# Antibody substitutions against a Bacteroides DUF3876 protein

The target was a DUF3876 domain-containing protein from Bacteroides, possibly a single domain: MKANRRFPVRNICGSWKSNLHSPPVQVFHDGRNFCLAIIYHPDTVIVNKIQQTGRGVSVDLFGEILLGYDEEKDILYLSTEGEYVRTDEL

The starting antibody Fv, numbered sequentially along each chain: VH: QVHLQQSGAELLRPGTSVKMSCKASGYTFTNATDGWTKQRPGHGLEWIGDINFFFDFANYNEKFKGKATLTADKSSSTAYMQFSSLTSEDSAIYYCARIRYSLSTGRIFEYWGQGTSVTVSS VL: DIILTQDELSNPVTSGESVSISCRSSKSLLHYNGKNLLNWFLQRPGQSPQLLIYLASNRFSGVSDRFSGSGSGTDFTLEISRVKAEDVGVYYCQQSLSLPPTFGGGTKLEIK

Predicted complex (target, then binder):
Amino acid sequence: MKANRRFPVRNICGSWKSNLHSPPVQVFHDGRNFCLAIIYHPDTVIVNKIQQTGRGVSVDLFGEILLGYDEEKDILYLSTEGEYVRTDEL
Amino acid sequence: QVHLQQSGAELLRPGTSVKMSCKASGYTFTNATDGWTKQRPGHGLEWIGDINFFFDFANYNEKFKGKATLTADKSSSTAYMQFSSLTSEDSAIYYCARIRYSLSTGRIFEYWGQGTSVTVSS
Amino acid sequence: DIILTQDELSNPVTSGESVSISCRSSKSLLHYNGKNLLNWFLQRPGQSPQLLIYLASNRFSGVSDRFSGSGSGTDFTLEISRVKAEDVGVYYCQQSLSLPPTFGGGTKLEIK
């Protein structure tokens, strides 16, 4: 597995579905910050800012969640949820 | 089914450090998280922190930042916890646990090691 | 930090009876997904804790159906039917909603 912990966050913008039954996520820029949205249900979406620190790319969702990205395979990783593949259909 | 085997009891002097281990066997998943708890008589259970083997990334209870250092060795399926600057308040039983950790459940401590007794004496 | 409060049982329990153990949380444990993030453990004398119930009401693998969990929000109950000698120990609740995860102070079960 070749997931980088440091990468340009713009490269992970888009919609992502889990291979492991985790809620889908979306990554977007709101004009000021890159954000990650967790979609528990169509009417229950939780959003927070993505942080870029010396420890890598992360988001605070009930504790710090580290993001990884495999650019060659286009796979997003969340430390708690595992692998996500990019999708056009959410 | 996961079995967690912890290192043996430690008798240590104040001001020294200790490094404990927790080796997993049985069914193990590479994206695993192992956590550590402290139990003193009459004080219940306290979460110290946990470490994800895949990302080699630790989260810590603020109370233990600077005190505890968590590391992991994927090749041996072993997690380590090091305590520095030991005092008598560090005398406790320390458990490792395999944690099911997700954005939908939080931390669930599913399988526990047998504990490592640490005694800090003058 | 979320504080979990567990009451003491007033008397040892007679073998074969049922017992209820309470856990109260300083904040609601209801997650955005509609589940209550409260777990129960048993620590038998001289042993490490073992998971009994997760997400308020689900029995963990291999746990006897004599154990059941219920409750929501801030108030939770562990029920133990037909109490046996092997049930002796300390029962802990634990919340997994917030960081740090925290444990209740424990409820000691004794059999007379």

However plausible, all structures and binding effects here were computed, not measured.

## Heavy-chain L103A, S104R, R107L; light-chain L99V

Compared with the starting baseline, this variant showed a large loss of predicted affinity. It could not be placed reliably on the target. Heavy-chain L103 had nestled against target I38, L61, I65 and E81, while the other replaced residues made only glancing contacts. Shortening it to alanine may have emptied a largely hydrophobic site.

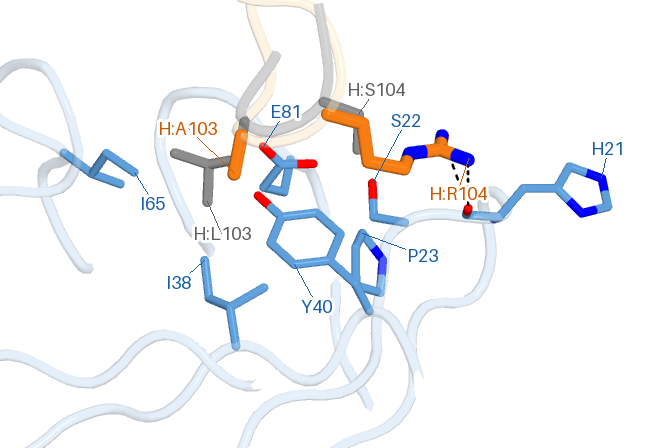
Heavy-chain L103A and S104R near target P23, I38 and Y40, with old side chains gray, new ones orange and target residues blue. Each close-up shows one of several predicted models, with close polar atoms joined by dashes; the text counts only contacts that most of the models share.

## Heavy-chain F55E, F57S, Y101W, L103A

These substitutions gave a much worse predicted binder. No dependable pose emerged. Heavy-chain F55 had rested against target L66 and Y77, F57 against L66, and Y101 against T80. Making both phenylalanines polar while shortening L103 probably removed too much nonpolar surface.

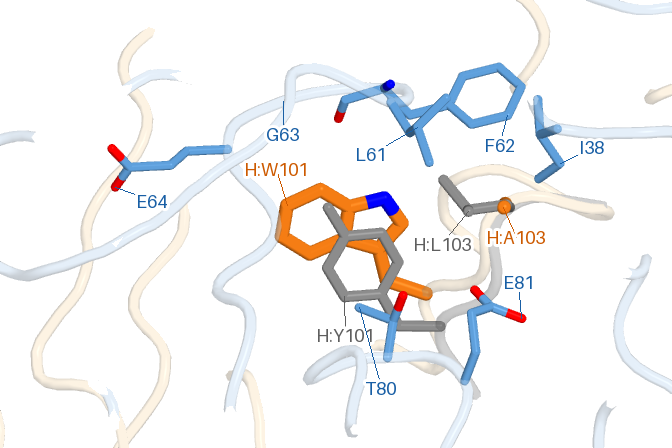
Heavy-chain L103A and Y101W near target I38, F62 and T80.

## Heavy-chain F54K, N59R, S102T

This variant's predicted binding was judged worse than the baseline's. Its position was uncertain. Heavy-chain F54 had covered target M1 and Y77, plausibly poor partners for a charged lysine. N59R offered a positive charge near target E64, but any benefit was hidden.

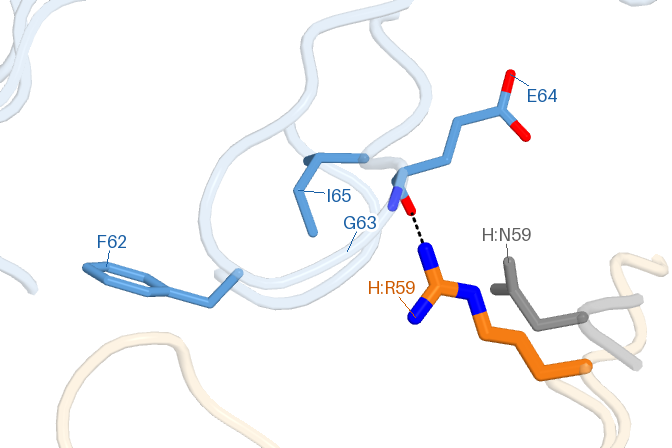
Heavy-chain N59R near target E64.

## Heavy-chain F55Y, N59L, L103Y

With these substitutions, predicted binding appeared greatly diminished. The complex was not modelled convincingly. Tyrosine added a hydroxyl at heavy-chain 55 and a bulky ring at 103, either of which might have crowded a close-fitting site. N59L also put a nonpolar group near target E64.

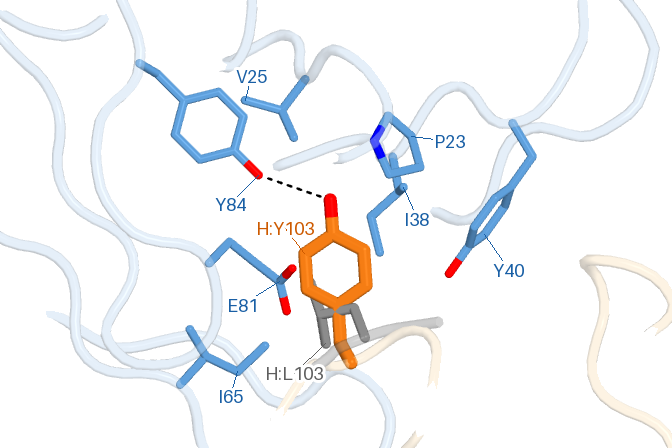
Heavy-chain L103Y near target I38, Y40 and I65.

## Heavy-chain R107Y; light-chain Y32V

Against the baseline, the binder carrying this pair lost much of its predicted affinity. No trustworthy structure resulted. Light-chain Y32 had lain against target Y40, I46 and F62, and heavy-chain R107 had brushed F62. Either substitution could have disturbed this aromatic patch.

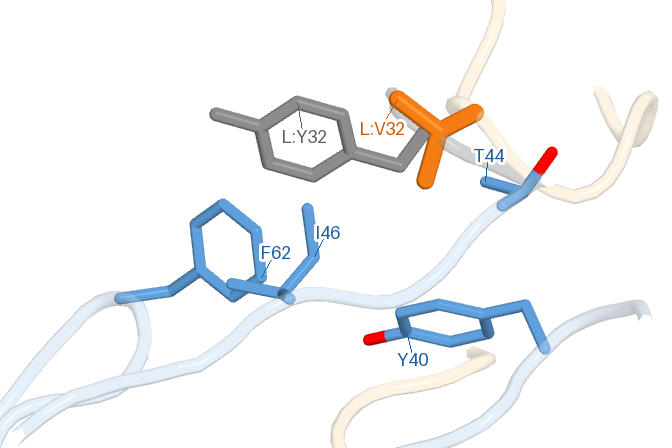
Light-chain Y32V near target Y40, I46 and F62.

## Heavy-chain F55N, D56W; light-chain Y32S

This combination made a far worse predicted binder. Its pose was unresolved. Small polar residues replaced rings on two hydrophobic patches, presumably costing buried surface. Heavy-chain D56W also removed a negative charge beside target R5.

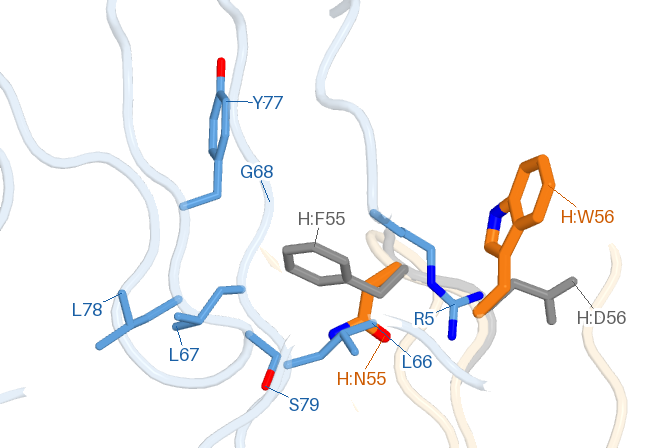
Heavy-chain F55N and D56W, overlaid on the baseline pose, near target R5, L66 and Y77.

## Heavy-chain N52Y, F54M, D56Y, S102H

Predicted binding for this variant was rated far below the baseline's. Without a reliable pose, the cause stayed unclear. Heavy-chain N52 had hydrogen-bonded to the backbone of target S79, a short-range role that tyrosine might struggle to fill. S102H added bulk beside target T80 and E81.

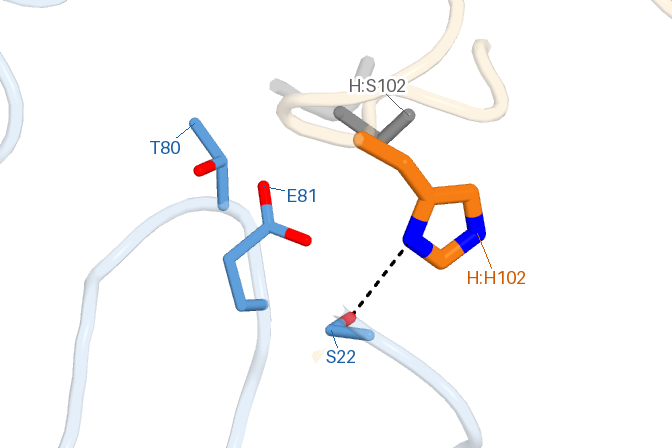
Heavy-chain S102H near target T80 and E81.

## Heavy-chain F55L, F57L

In the presence of F55L and F57L, predicted binding fell sharply. The variant found no convincing placement. The two phenylalanines had flanked target L66, with F55 also reaching R5 and Y77, and F57 reaching R55 and E64. Leucine is hydrophobic too, so at least one position seemed to need the ring's breadth or flatness.

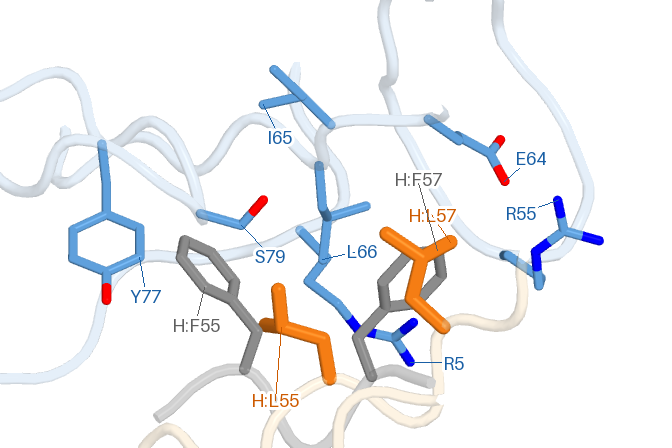
Heavy-chain F55L and F57L near target R5, R55, L66 and Y77.

## Light-chain Y32L, N33D

Relative to the baseline, Y32L with N33D showed a loss of predicted affinity. Light-chain L32 kept target Y40 and I46, added T44 and a backbone hydrogen bond to H41, but lost F62. D33 moved into contact with Y40. Burying its charge might have been costly, though the contacts alone did not explain the decline.

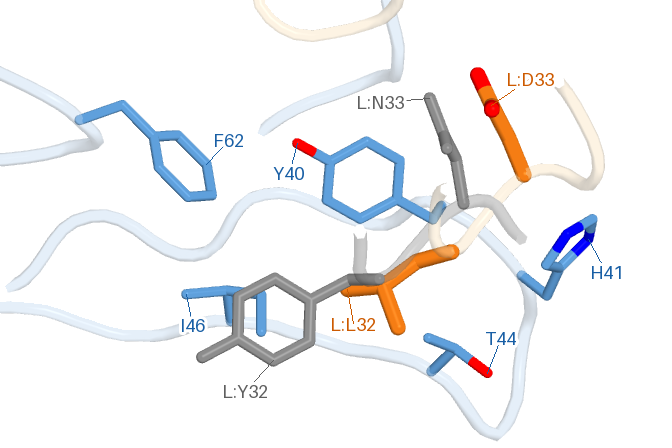
Light-chain Y32L and N33D near target Y40, H41 and I46.

## Heavy-chain D56V, R107E; light-chain Y32H

Together these yielded a much worse predicted binder. The modelled arrangement was unreliable. The variant removed a charge near target R5, reversed one near F62 and put a more polar ring beside I46. Their effects could not be separated.

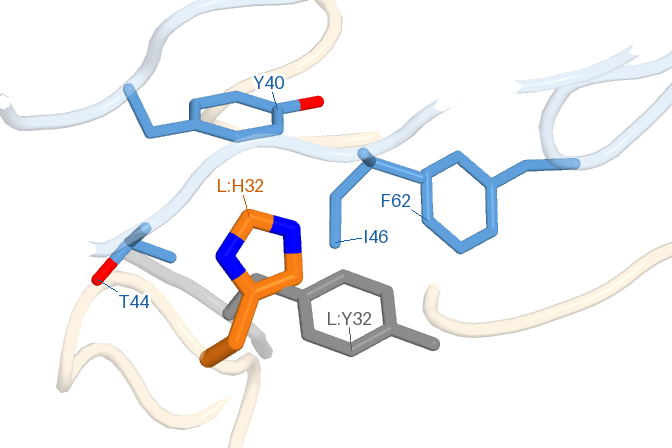
Light-chain Y32H, overlaid on the baseline pose, near target Y40, I46 and F62.

## Heavy-chain S104I; light-chain L37I, L99T

This variant's predicted binding was judged far better, and it became the baseline. Heavy-chain I104 settled against target P23 and Y40, which serine had only grazed. Light-chain I37 reached target F62, where leucine had made no steady contact. Light-chain T99 hydrogen-bonded to the F62 backbone, something leucine's side chain cannot do. Heavy-chain Y101 also met F62, suggesting a better grip on that loop, although light-chain H31 and Y32 lost Y40.

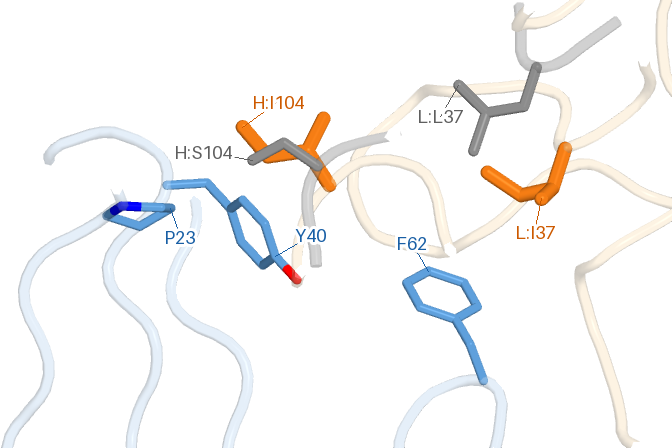
Heavy-chain S104I and light-chain L37I near target P23, Y40 and F62.

## Heavy-chain I104S; light-chain H31F

With I104S and H31F, predicted binding appeared enhanced, and both were carried forward. Light-chain H31 had contacted only target F62, whereas phenylalanine spanned Y40, I46, L61 and F62, a good match for a nonpolar ring. Light-chain T99 gained a hydrogen bond to the G63 backbone, while I37 lost F62. Restoring heavy-chain S104 loosened contact with P23 and Y40, so isoleucine there was evidently dispensable in this setting.

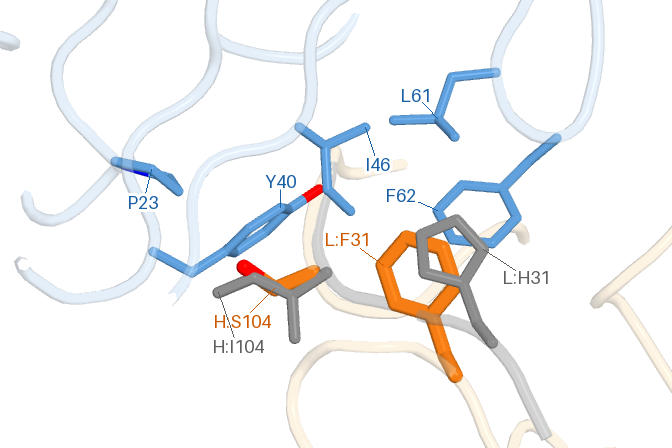
Light-chain H31F and heavy-chain I104S near target P23, Y40, I46 and F62.

## Heavy-chain F57W, S104P; light-chain F31W

Compared with the new baseline, this variant showed a large drop in predicted affinity. Light-chain W31 retained only target F62, and heavy-chain W57 lost E64. Heavy-chain P104 leaned on P23. The larger rings touched less of the target, suggesting that they fitted poorly.

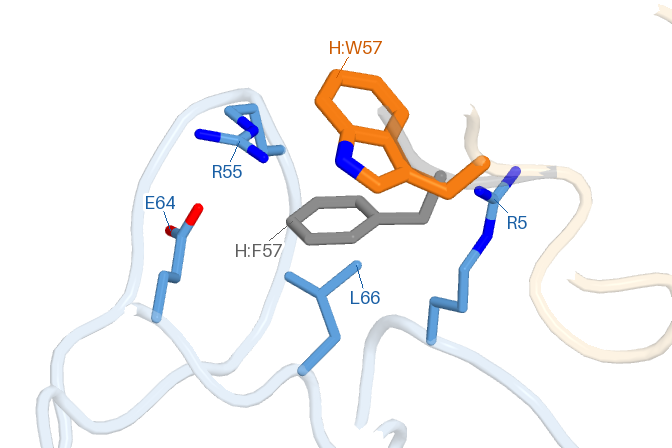
Heavy-chain F57W near target R55, E64 and L66.

## Heavy-chain N52S, G106P

N52S with G106P produced a far worse predicted binder. Heavy-chain S52 kept the hydrogen bond to target S79, and P106 made firmer contact with F62. Elsewhere, light-chain F31 lost Y40, heavy-chain F55 traded R5 for M1, and Y101's hydrogen bond moved from the F62 backbone to G63. These shifts did not clearly account for so large a loss.

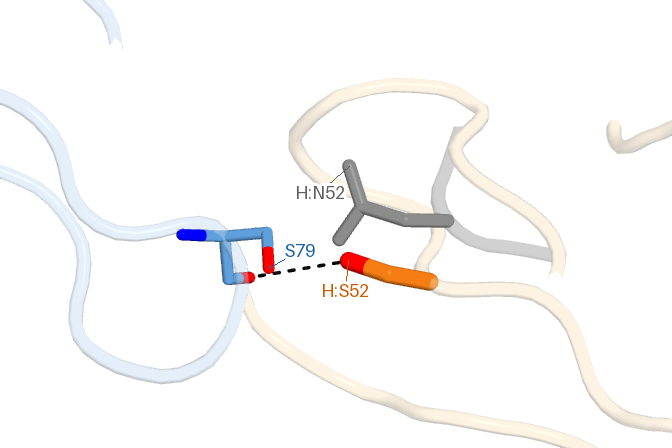
Heavy-chain N52S near target S79.

## Heavy-chain F54L, L103M

Predicted binding for this pair was judged about equal to the baseline's, which was retained. Flexible heavy-chain M103 kept the backbone hydrogen bonds to target Y40 and E81 and additionally reached L61 and I65. L54 touched M1 instead of Y77, while heavy-chain F55 lost R5 and G68. Gains and losses may have cancelled.

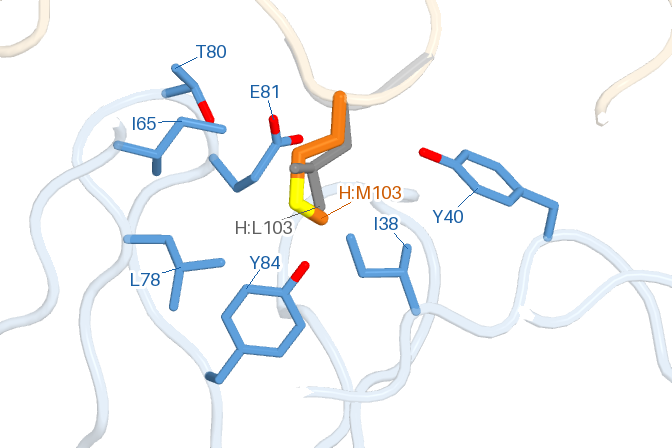
Heavy-chain L103M near target I38, I65 and L78.

## Heavy-chain Y101H, G106P, I108V; light-chain Y32P

With these substitutions, predicted binding appeared enhanced, and all were kept. Heavy-chain H101 held target T80 but gave up tyrosine's contact and hydrogen bond with F62, which P106 now lay against. Light-chain P32 preserved contact with I46, and heavy-chain position 108 still had no steady contact. Heavy-chain L103 gained P23 and Y40 but lost L78, and light-chain T99 lost its bond to F62.

The prolines may have stiffened their loops favorably. However, G106P had also appeared in a much weaker predicted binder, so its value possibly depended on its companions.

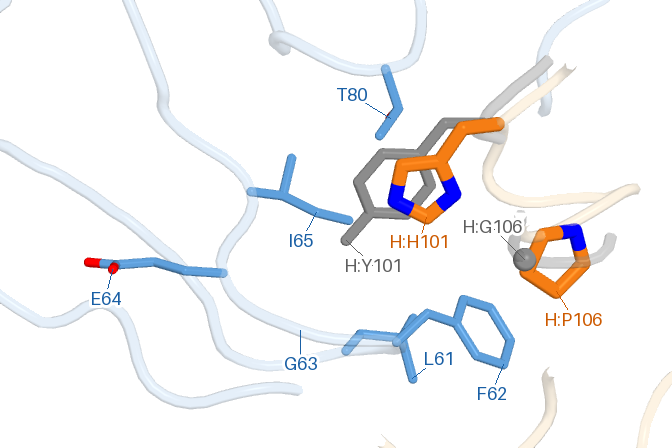
Heavy-chain Y101H and G106P near target F62 and T80.

## The final design

This last variant was the best overall, with a confidently modelled interface and far better predicted binding than the start. It carried heavy-chain Y101H, G106P and I108V, and light-chain H31F, Y32P, L37I and L99T.

Final sequence: VH: QVHLQQSGAELLRPGTSVKMSCKASGYTFTNATDGWTKQRPGHGLEWIGDINFFFDFANYNEKFKGKATLTADKSSSTAYMQFSSLTSEDSAIYYCARIRHSLSTPRVFEYWGQGTSVTVSS VL: DIILTQDELSNPVTSGESVSISCRSSKSLLFPNGKNILNWFLQRPGQSPQLLIYLASNRFSGVSDRFSGSGSGTDFTLEISRVKAEDVGVYYCQQSLSTPPTFGGGTKLEIK

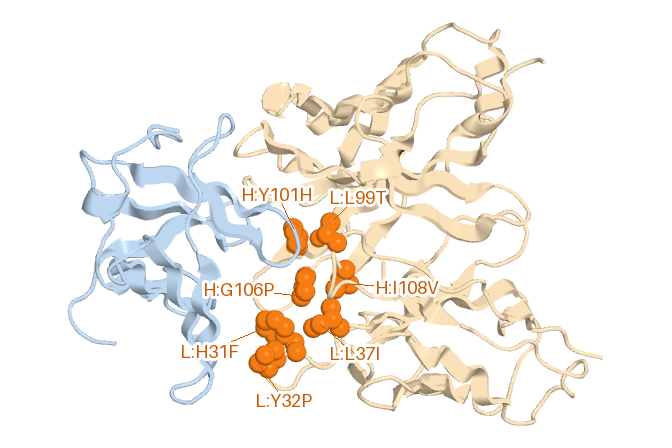
The final complex, with the target pale blue, the binder pale orange and changed side chains as orange spheres.

## What this target wants from a binder

The predictions favored phenylalanines at heavy-chain 55 and 57 around target L66, with a nonpolar residue at 54 near M1 and Y77. At heavy-chain 103 they favored leucine, or perhaps methionine, beside target I38, with backbone hydrogen bonds to Y40 and E81. Target Y40, I46, L61 and F62 suited phenylalanine at light-chain 31, with prolines accommodated nearby at light-chain 32 and heavy-chain 106.

Polar side chains were favored where they reached target backbone: heavy-chain N31 and N52 at S79, N59 at E64, R107 at F62, and light-chain T99 at G63.

The predictions disfavored variants that replaced heavy-chain F55 or F57, put alanine or tyrosine at heavy-chain 103, or enlarged light-chain F31 to tryptophan. Because substitutions always came in groups, these preferences remained inferences.